# Nanobody variants against a DUF1330 domain-containing protein

Target, a DUF1330 domain-containing protein or one domain of it: MSKGYWVVAYRSISDPAKSAAYVKLAVPVVEKAKGRFLTLGGQVVAHEAGVAERTVVIEFDSFELAVATHDSEDYQKALTVLGDGADRDFRIVEGAD

Starting binder, a nanobody (VHH): EVQLVESGGGVVQPGRSLRLSCAASGFISFIFISSWVRQAPGKGLEWIGDIFGRGDISYNPSLKSLVTISRDDSTNTLYLQMNSLRAEDTAIYYCAKFVIGDSEVKELWGKGTLVTVSS

Computed backbone of the complex, before any changes:
């Protein structure tokens, strides 16, 4: 069964307080779903159209679980808190294994 | 129980700089946010800034030009550098760390360190 990945590449954080509040709600949701943070606030180098901003990569036990976690009620509540406080390229992708 | 301890507060003249430290009394696993917050007399809490995960820092835009947050990765000590201090910067300064355990956020707060900016 292939893994699933959240690849969350930020373009900007216009409201850092909303972003921090979102993180405090989102992290427990990811942990409850057994997601694993492969990156968390580390250094970013950008090339081409990339942006050297916060980039979070999370591994889930399956692609279906990764999608379901995003669609969960608790994660959607966290997104409401984020509101327009950040602009992100948010992709959920199936792993190669 | 792990405690956070702020230090470096005291009385300082306007225009001077001050560096605050925040140390933990023991090991803390899986910290996803480390924060500085202050509370002026008779006021609510004012967020200063956060370190996200390994070192991605965000600041309160109104304070961004006045403060620098840093961390010593070898000791995990959190620092707040404050420059060009003014009387309105008089406050109790707190550090906080947000830790994930058992699918819950746990908040660790220090007791604070008083900074008084006065002639």
């Amino acid at each position: 069964m292939s893994k699933g990945y959240w690849v969350v590449a930020y373009r900007s954080i216009s409201d850092p307080a909303k972003s921090a509040a979102y993180v405090k709600l989102a992290v427990p949701v990811v942990e409850k779903a057994k997601g694993r943070f492969l990156t968390l606030g580390g250094q970013v180098v950008a090339h081409e159209a990339g942006v050297a901003e916060r980039t979070v990569v999370i591994e889930f036990d399956s692609f279906e679980l990764a999608v379901a976690t995003h669609d969960s009620e608790d994660y959607q509540k966290a997104l409401t808190v984020l509101g327009d406080g950040a602009d992100r390229d948010f992709r959920i992708v199936e792993g190669a294994d | 129980e792990v405690q956070l301890v702020e230090s470096g507060g005291g009385v300082v003249q306007p225009g001077r700089s001050l560096r605050l430290s925040c140390a933990a009394s023991g090991f803390i696993s899986f910290i996803f946010i480390s924060s500085w917050v202050r509370q002026a007399p008779g006021k609510g809490l004012e967020w200063i800034g956060d370190i996200f995960g390994r070192g991605d820092i965000s600041y309160n835009p109104s304070l961004k030009s006045l403060v620098t947050i840093s961390r010593d990765d070898s000791t995990n000590t959190l620092y707040l550098q404050m420059n060009s201090l003014r009387a309105e910067d008089t406050a109790i300064y707190y550090c906080a760390k947000f830790v994930i355990g058992d699918s819950e956020v746990k908040e660790l707060w220090g007791k604070g360190t008083l900074v008084t900016v006065s002639s």

The site had a helical part, spanning target Pro16 to Glu31, and a loop region that included Phe37, Leu40, Gly41, Gly42 and Arg54, with Val56 on a strand. In the starting binder, CDR2 lay along the target's Leu40 to Gly42 segment, CDR3 and framework Trp47 rested on the helical part, and CDR1 reached both regions.

Residues are numbered sequentially along each chain, not by an antibody scheme, and both chains had an Arg54. All structures and effects on binding were computed rather than measured. Each variant was compared with its parent, the best design up to that point.

## CDR2 and the surrounding hydrophobic contacts

The variant p.Phe52Trp/p.Ile100Val was expected to be a weaker binder than the starting design. Binder Phe52 had nestled among target Val23, Leu40, Gly41, Arg54 and Val56, and tryptophan no longer engaged Gly41 or Val56. In CDR3, the shorter Val100 kept target Glu31 but lost Val27, while binder Phe32 parted from target Val23. The larger indole may have fitted the pocket poorly, although the two replacements were not tested separately.

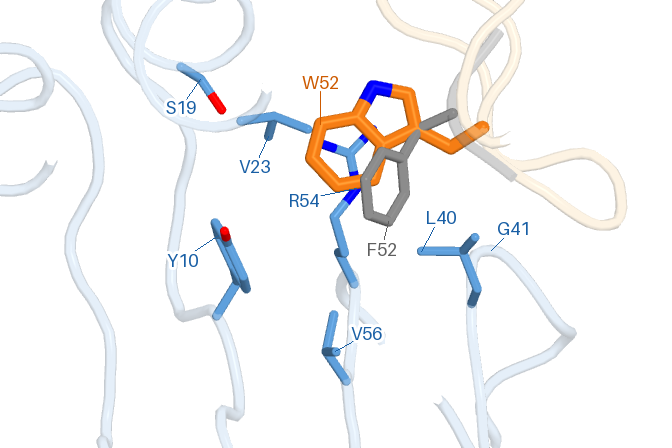
The p.Phe52Trp replacement near target Val23, Leu40 and Val56, with the old side chain in gray, the new one in orange and target residues in blue. These views use one predicted model apiece and draw its polar contacts as dashes; only those that persist from model to model count as bonds in the text.

With p.Arg54Ser, computed binding went down sharply. Binder Arg54 had made a backbone-to-backbone hydrogen bond with target Leu40 and rested against Gly42, whereas the variant could not be placed reliably on the target. Serine has the same backbone groups, so the contacts did not explain a loss this large.

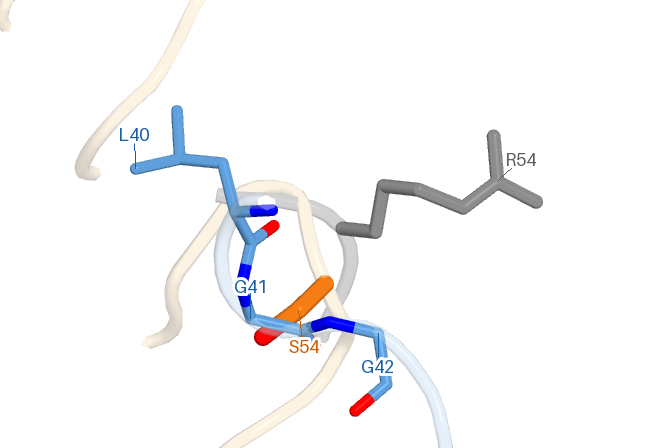
The p.Arg54Ser replacement, overlaid on the parent's pose beside target Leu40, Gly41 and Gly42.

Predicted affinity decreased greatly for p.Phe32Glu/p.Ser58Arg/p.Phe98Glu. In the parent, Phe32 covered target Val23 and Val27, Phe98 lay against target Lys24, and Ser58 only grazed target Pro16 and Arg54. No dependable complex emerged for the variant. Exchanging aromatic rings for carboxylates beside a largely nonpolar surface was a plausible cause, but the new arginine could also have contributed.

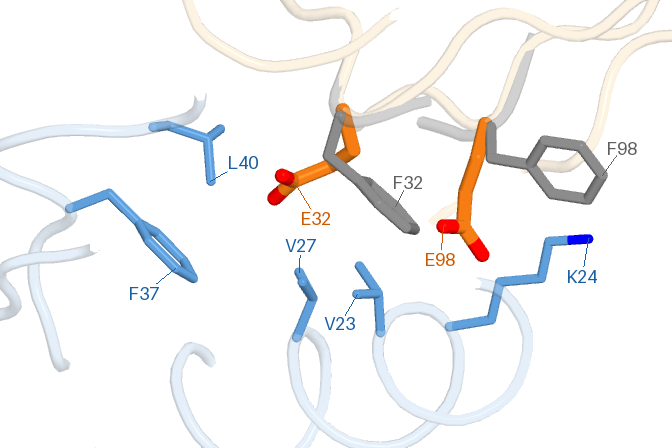
The p.Phe32Glu/p.Phe98Glu replacements, overlaid on the parent's pose near target Val23, Lys24, Val27 and Phe37.

On its own, p.Phe52Gln greatly reduced predicted binding. The binding mode became uncertain once the binder lacked the ring that had joined target Val23 on the helix to Leu40 and Val56. Glutamine is flexible and its amide needs hydrogen-bond partners, so it probably made a poor substitute in this mostly hydrophobic pocket.

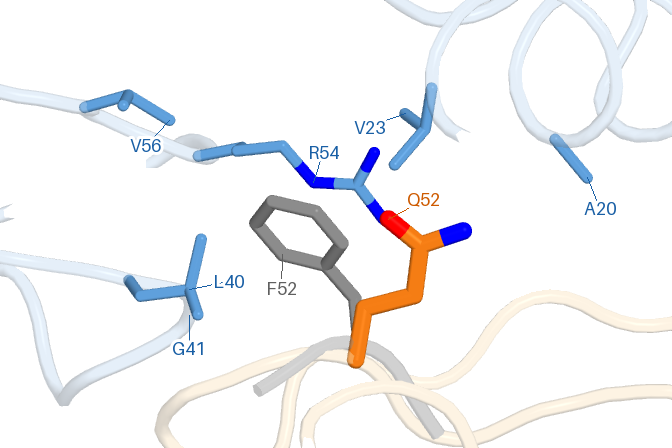
The p.Phe52Gln replacement, superimposed on the parent's pose among target Val23, Leu40, Arg54 and Val56.

With p.Gly55Arg, computed binding went up. Binder Arg55 retained the backbone hydrogen bond that glycine had made with target Gly41 and added packing against Gly42. Glycines leave a loop's main chain exposed, and a long side chain lying over it may have extended the interface without disturbing the pairing. This variant became the parent.

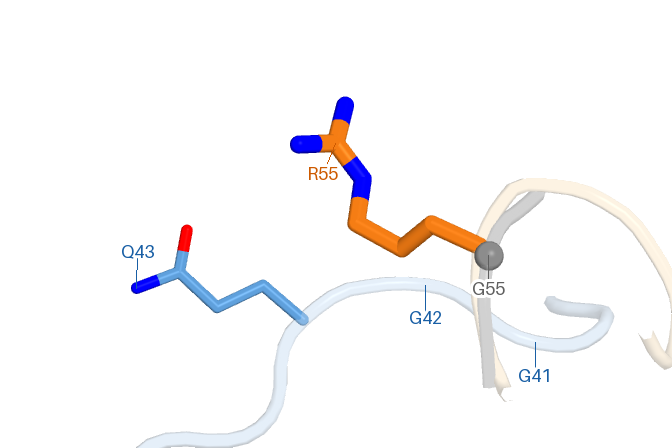
The p.Gly55Arg replacement beside target Gly41, Gly42 and Gln43.

## The helical face and the edges of the loop contact

The combination p.Phe30Arg/p.Tyr59Phe/p.Ile100Thr increased predicted affinity. Binder Arg30 stayed against target Leu40 but gave up Phe37, Thr100 kept target Glu31 but not Val27, and Phe59 lost the tyrosine's faint contact with target Pro16. Meanwhile, binder Phe32 exchanged target Val23 for Phe37 and Leu40, and binder Ile33 gained target Ala20. The benefit may have come from this repacking of neighbours, though no single replacement could be credited. All three were carried forward.

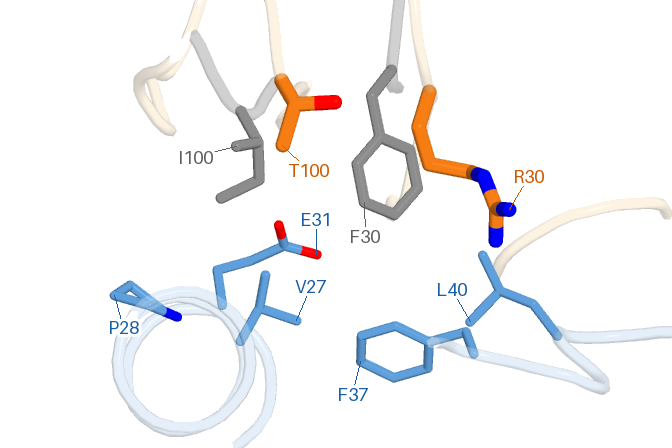
The p.Phe30Arg/p.Ile100Thr replacements with target Val27, Glu31, Phe37 and Leu40.

Predicted binding was essentially unchanged by p.Glu107Asp. The shorter acid still formed a salt bridge with target Lys24, suggesting that either length could serve. Binder Val105 lost its packing against target Val27 and Glu31 at little apparent cost. The parent kept Glu107.

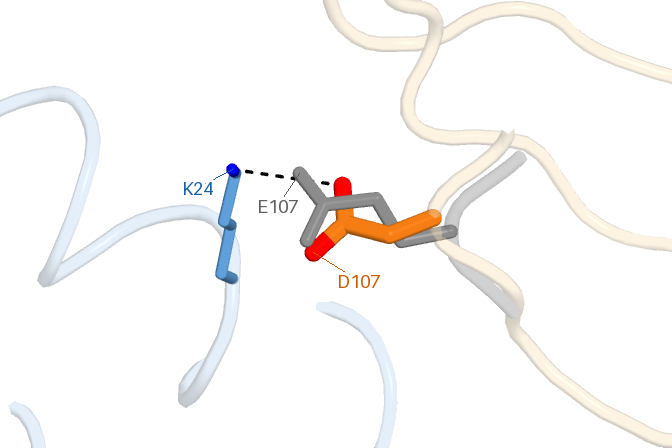
The p.Glu107Asp replacement next to target Lys24.

The variant p.Arg30Ile/p.Arg55Leu/p.Asp56Gln was expected to be a much weaker binder. In the parent, Arg55 and Asp56 both hydrogen-bonded to the backbone of target Gly41, and Asp56 formed a salt bridge with target Arg54. Leu55 and Gln56 made only glancing contacts, and Ile30 did not hold target Leu40. The binder shifted, with its Phe32 leaving target Phe37 and Leu40 and its Trp47 leaving target Pro16. Removing the charge at binder position 56 may have loosened the loop pairing, but that replacement was not isolated.

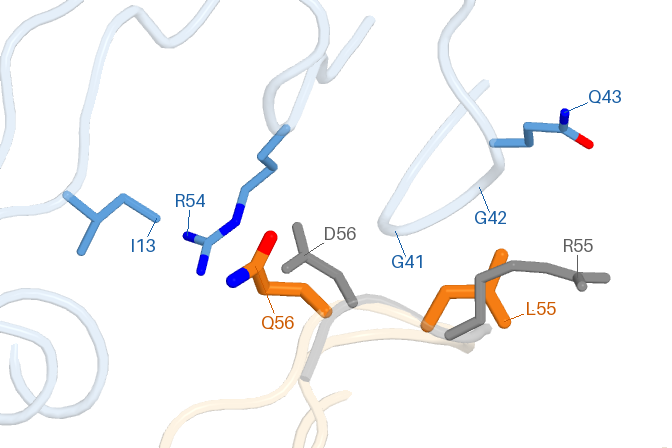
The p.Arg55Leu/p.Asp56Gln replacements near target Ile13, Gly41, Gly42 and Arg54.

For p.Phe59Tyr/p.Phe98Leu, predicted binding was improved. The restored binder Tyr59 brushed target Pro16, and Leu98 engaged only target Val27, where phenylalanine had also reached Lys24 and Pro28. Binder Trp47 gained target Ala17 and Ala20, and binder Phe32 gained target Glu31. In exchange, binder Ile33, Ser58 and Thr100 lost their packing against target Lys24, Pro16 and Glu31, respectively. A smaller hydrophobic residue at 98 may have let the binder settle differently along the helix, though the tyrosine could have shared in the effect. This variant became the parent.

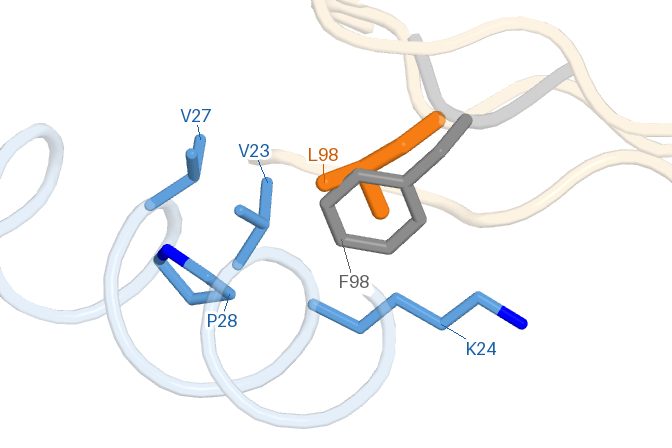
The p.Phe98Leu replacement with target Val23, Lys24, Val27 and Pro28.

Computed binding stayed about level with p.Tyr59Met, which was not retained. Methionine, like tyrosine, only skimmed target Pro16, consistent with a peripheral role for this binder position.

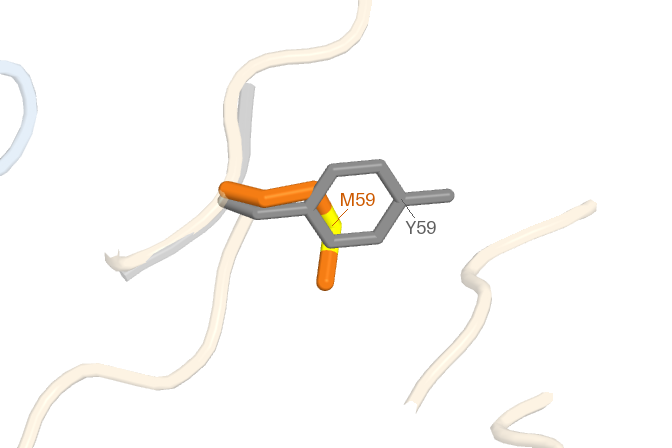
The p.Tyr59Met replacement, with no target residue near enough to be drawn.

Together, p.Phe32His/p.Asp50Ile/p.Glu107Gln caused a large decrease in predicted affinity. Binder His32 kept the contacts with target Val27, Glu31 and Phe37 and added a hydrogen bond to Glu31. Binder Ile50, Pro61 and Thr100 also gained packing, against target Ala20, Pro16 and Glu31, respectively. However, neutral Gln107 lost the salt bridge to target Lys24, and binder Val105 lost target Val27. The missing charge pair or the more polar ring at 32 may have outweighed the added contacts, and a cost from removing Asp50 could not be excluded.

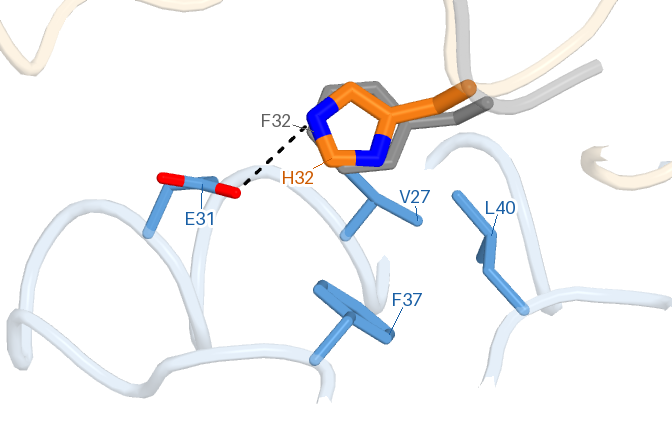
The p.Phe32His replacement among target Val27, Glu31, Phe37 and Leu40.

## The CDR2 turn and flanking CDR positions

The variant p.Arg54Thr/p.Thr100Ser/p.Val105Ala left predicted binding about the same, and the parent was kept. Binder Thr54 preserved the backbone hydrogen bond with target Leu40, while Ser100 remained at the fringe of target Glu31. Ala105 held target Pro28 and Glu31 but not Val27, and binder Glu107 lost its packing against target Lys24 while keeping the salt bridge. Arginine therefore appeared dispensable at binder position 54 in this setting. The contacts did not show why serine had fared so differently in the starting design.

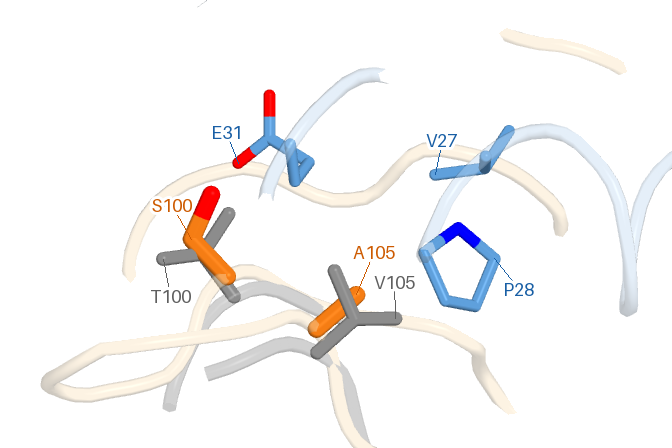
The p.Thr100Ser/p.Val105Ala replacements beside target Val27, Pro28 and Glu31.

Computed binding went down steeply with p.Arg30Phe/p.Phe52Lys/p.Arg54Phe. In the parent, Arg30 hydrogen-bonded to the backbone of target Phe37, Phe52 filled its pocket, and Arg54 paired with target Leu40. The variant had no trustworthy bound arrangement. Placing a lysine charge among target Val23, Leu40 and Val56, close to target Arg54, was a likely cause, in keeping with the glutamine result, although the other replacements may have added to it.

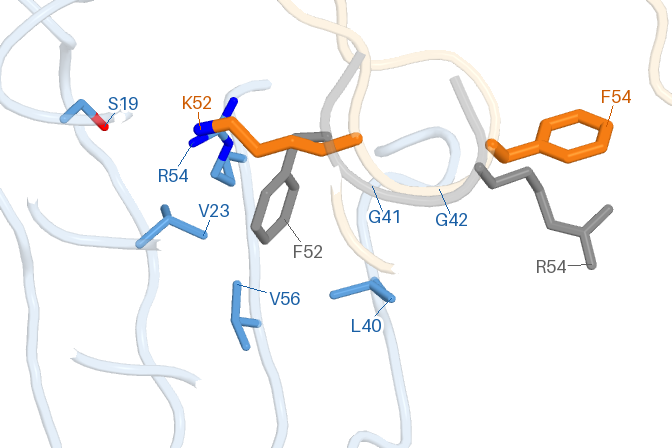
The p.Phe52Lys/p.Arg54Phe replacements, overlaid on the parent's pose near target Val23, Leu40, Gly42 and Arg54.

Predicted binding was much reduced for p.Gly53Met/p.Arg54Ile/p.Glu107Asp. Binder Met53 pressed against target Leu40, which glycine had hardly reached, but Ile54 lay against target Gly42 without the backbone hydrogen bond to Leu40. Binder Asp56 also lost its packing against target Arg54. A new salt bridge from binder Arg30 to target Glu31 and contact between binder Pro61 and target Pro16 did not compensate. Since Asp107 still paired with target Lys24 and had made little difference alone in an earlier parent, a distorted CDR2 turn was the likelier explanation.

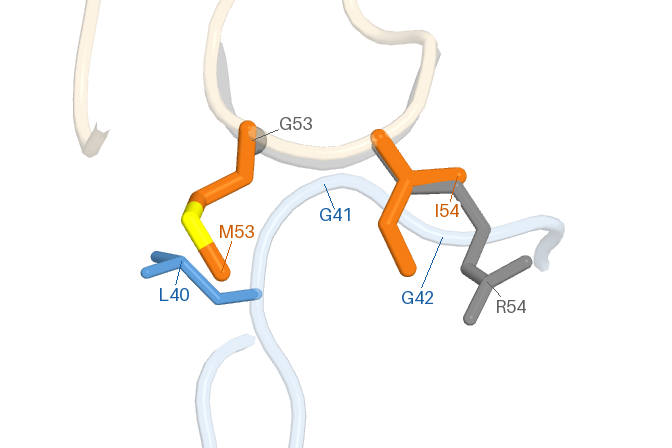
The p.Gly53Met/p.Arg54Ile replacements beside target Leu40, Gly41 and Gly42.

The pair p.Phe52Asp/p.Gly53Phe was expected to give a far weaker binder. Its position on the target could not be established. Aspartate replaced the ring that had occupied the pocket at target Val23, Leu40 and Val56, while phenylalanine added bulk where glycine had skirted target Leu40 and Gly41. Either could have been disruptive, and an aromatic ring one position along did not appear to substitute for binder Phe52.

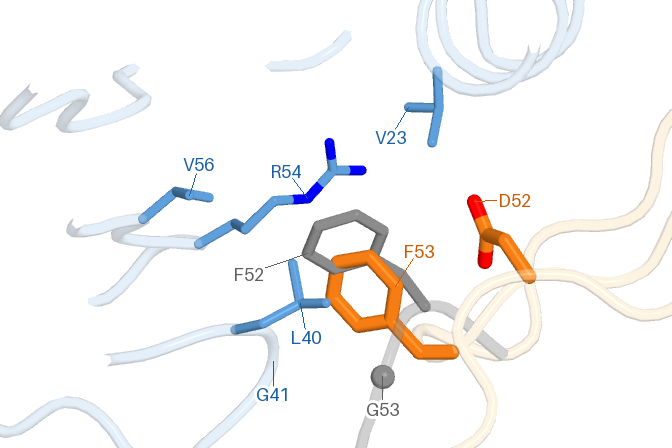
The p.Phe52Asp/p.Gly53Phe replacements, superimposed on the parent's pose with target Val23, Leu40, Gly41 and Val56.

With p.Gly53Glu/p.Glu107Ile, predicted affinity decreased. Binder Glu53 reached target Leu40, but binder Arg54 lost its backbone bond to that residue, and Phe52 withdrew from target Gly41 and Val56. Ile107 made no lasting contact, and target Lys24 paired with binder Asp50 instead. Binder Arg55 and Pro61 gained target Gln43 and Pro16, respectively. As with methionine, a side chain at 53 seemed to upset the loop pairing, though its effect could not be separated from the loss of Glu107.

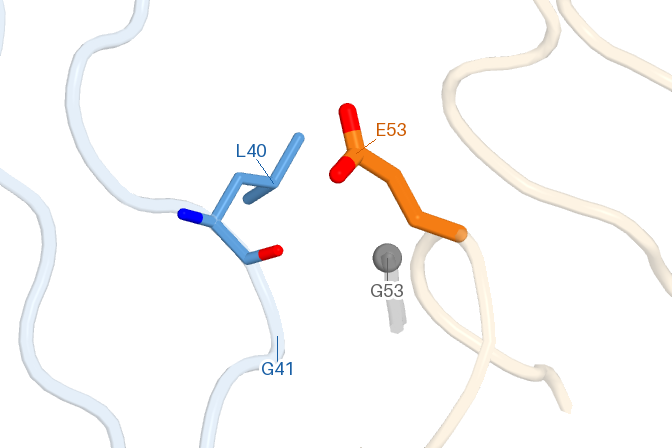
The p.Gly53Glu replacement next to target Leu40 and Gly41.

## The interface as a whole

The best design carried p.Phe30Arg/p.Gly55Arg/p.Phe98Leu/p.Ile100Thr, with position 59 returned to tyrosine. It was expected to be a far stronger binder than the start, and its interface was predicted with confidence.

Final sequence: EVQLVESGGGVVQPGRSLRLSCAASGFISRIFISSWVRQAPGKGLEWIGDIFGRRDISYNPSLKSLVTISRDDSTNTLYLQMNSLRAEDTAIYYCAKLVTGDSEVKELWGKGTLVTVSS

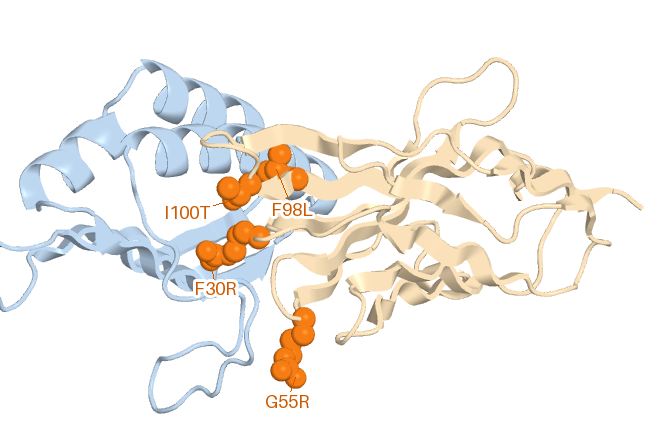
The final complex, with the target in pale blue, the binder in pale orange and side chains that differ from the start as orange spheres.

The predictions favored a binder anchored by CDR2, with Phe52 in the pocket around target Val23, Leu40 and Val56. They favored glycine at 53, backbone pairing from binder residues 54 to 56 with target Leu40 and Gly41, Arg55 over target Gly42, and Asp56 opposite target Arg54. Single replacements supported Phe52 and Arg55 directly, while the case for Gly53 and Asp56 rested on combined variants. Binder position 54 accommodated arginine or, in one combination, threonine.

Along the helix, the favored design presented hydrophobic Phe32, Ile33, Trp47 and Leu98, with an acid at 107 facing target Lys24. Its Arg30 reached the backbone of target Phe37. Binder positions 59, 100 and 105 showed some latitude, accepting methionine, serine and alanine, respectively.

The predictions argued against polar, charged or larger residues at binder position 52, side chains at 53, and serine at 54. Combinations that made position 32 polar, put isoleucine or phenylalanine at 54, or removed the acid at 56 or 107 were also disfavored. Overall, they favored preserving the pocket fit, backbone pairing and charge pairs over adding contacts at their expense.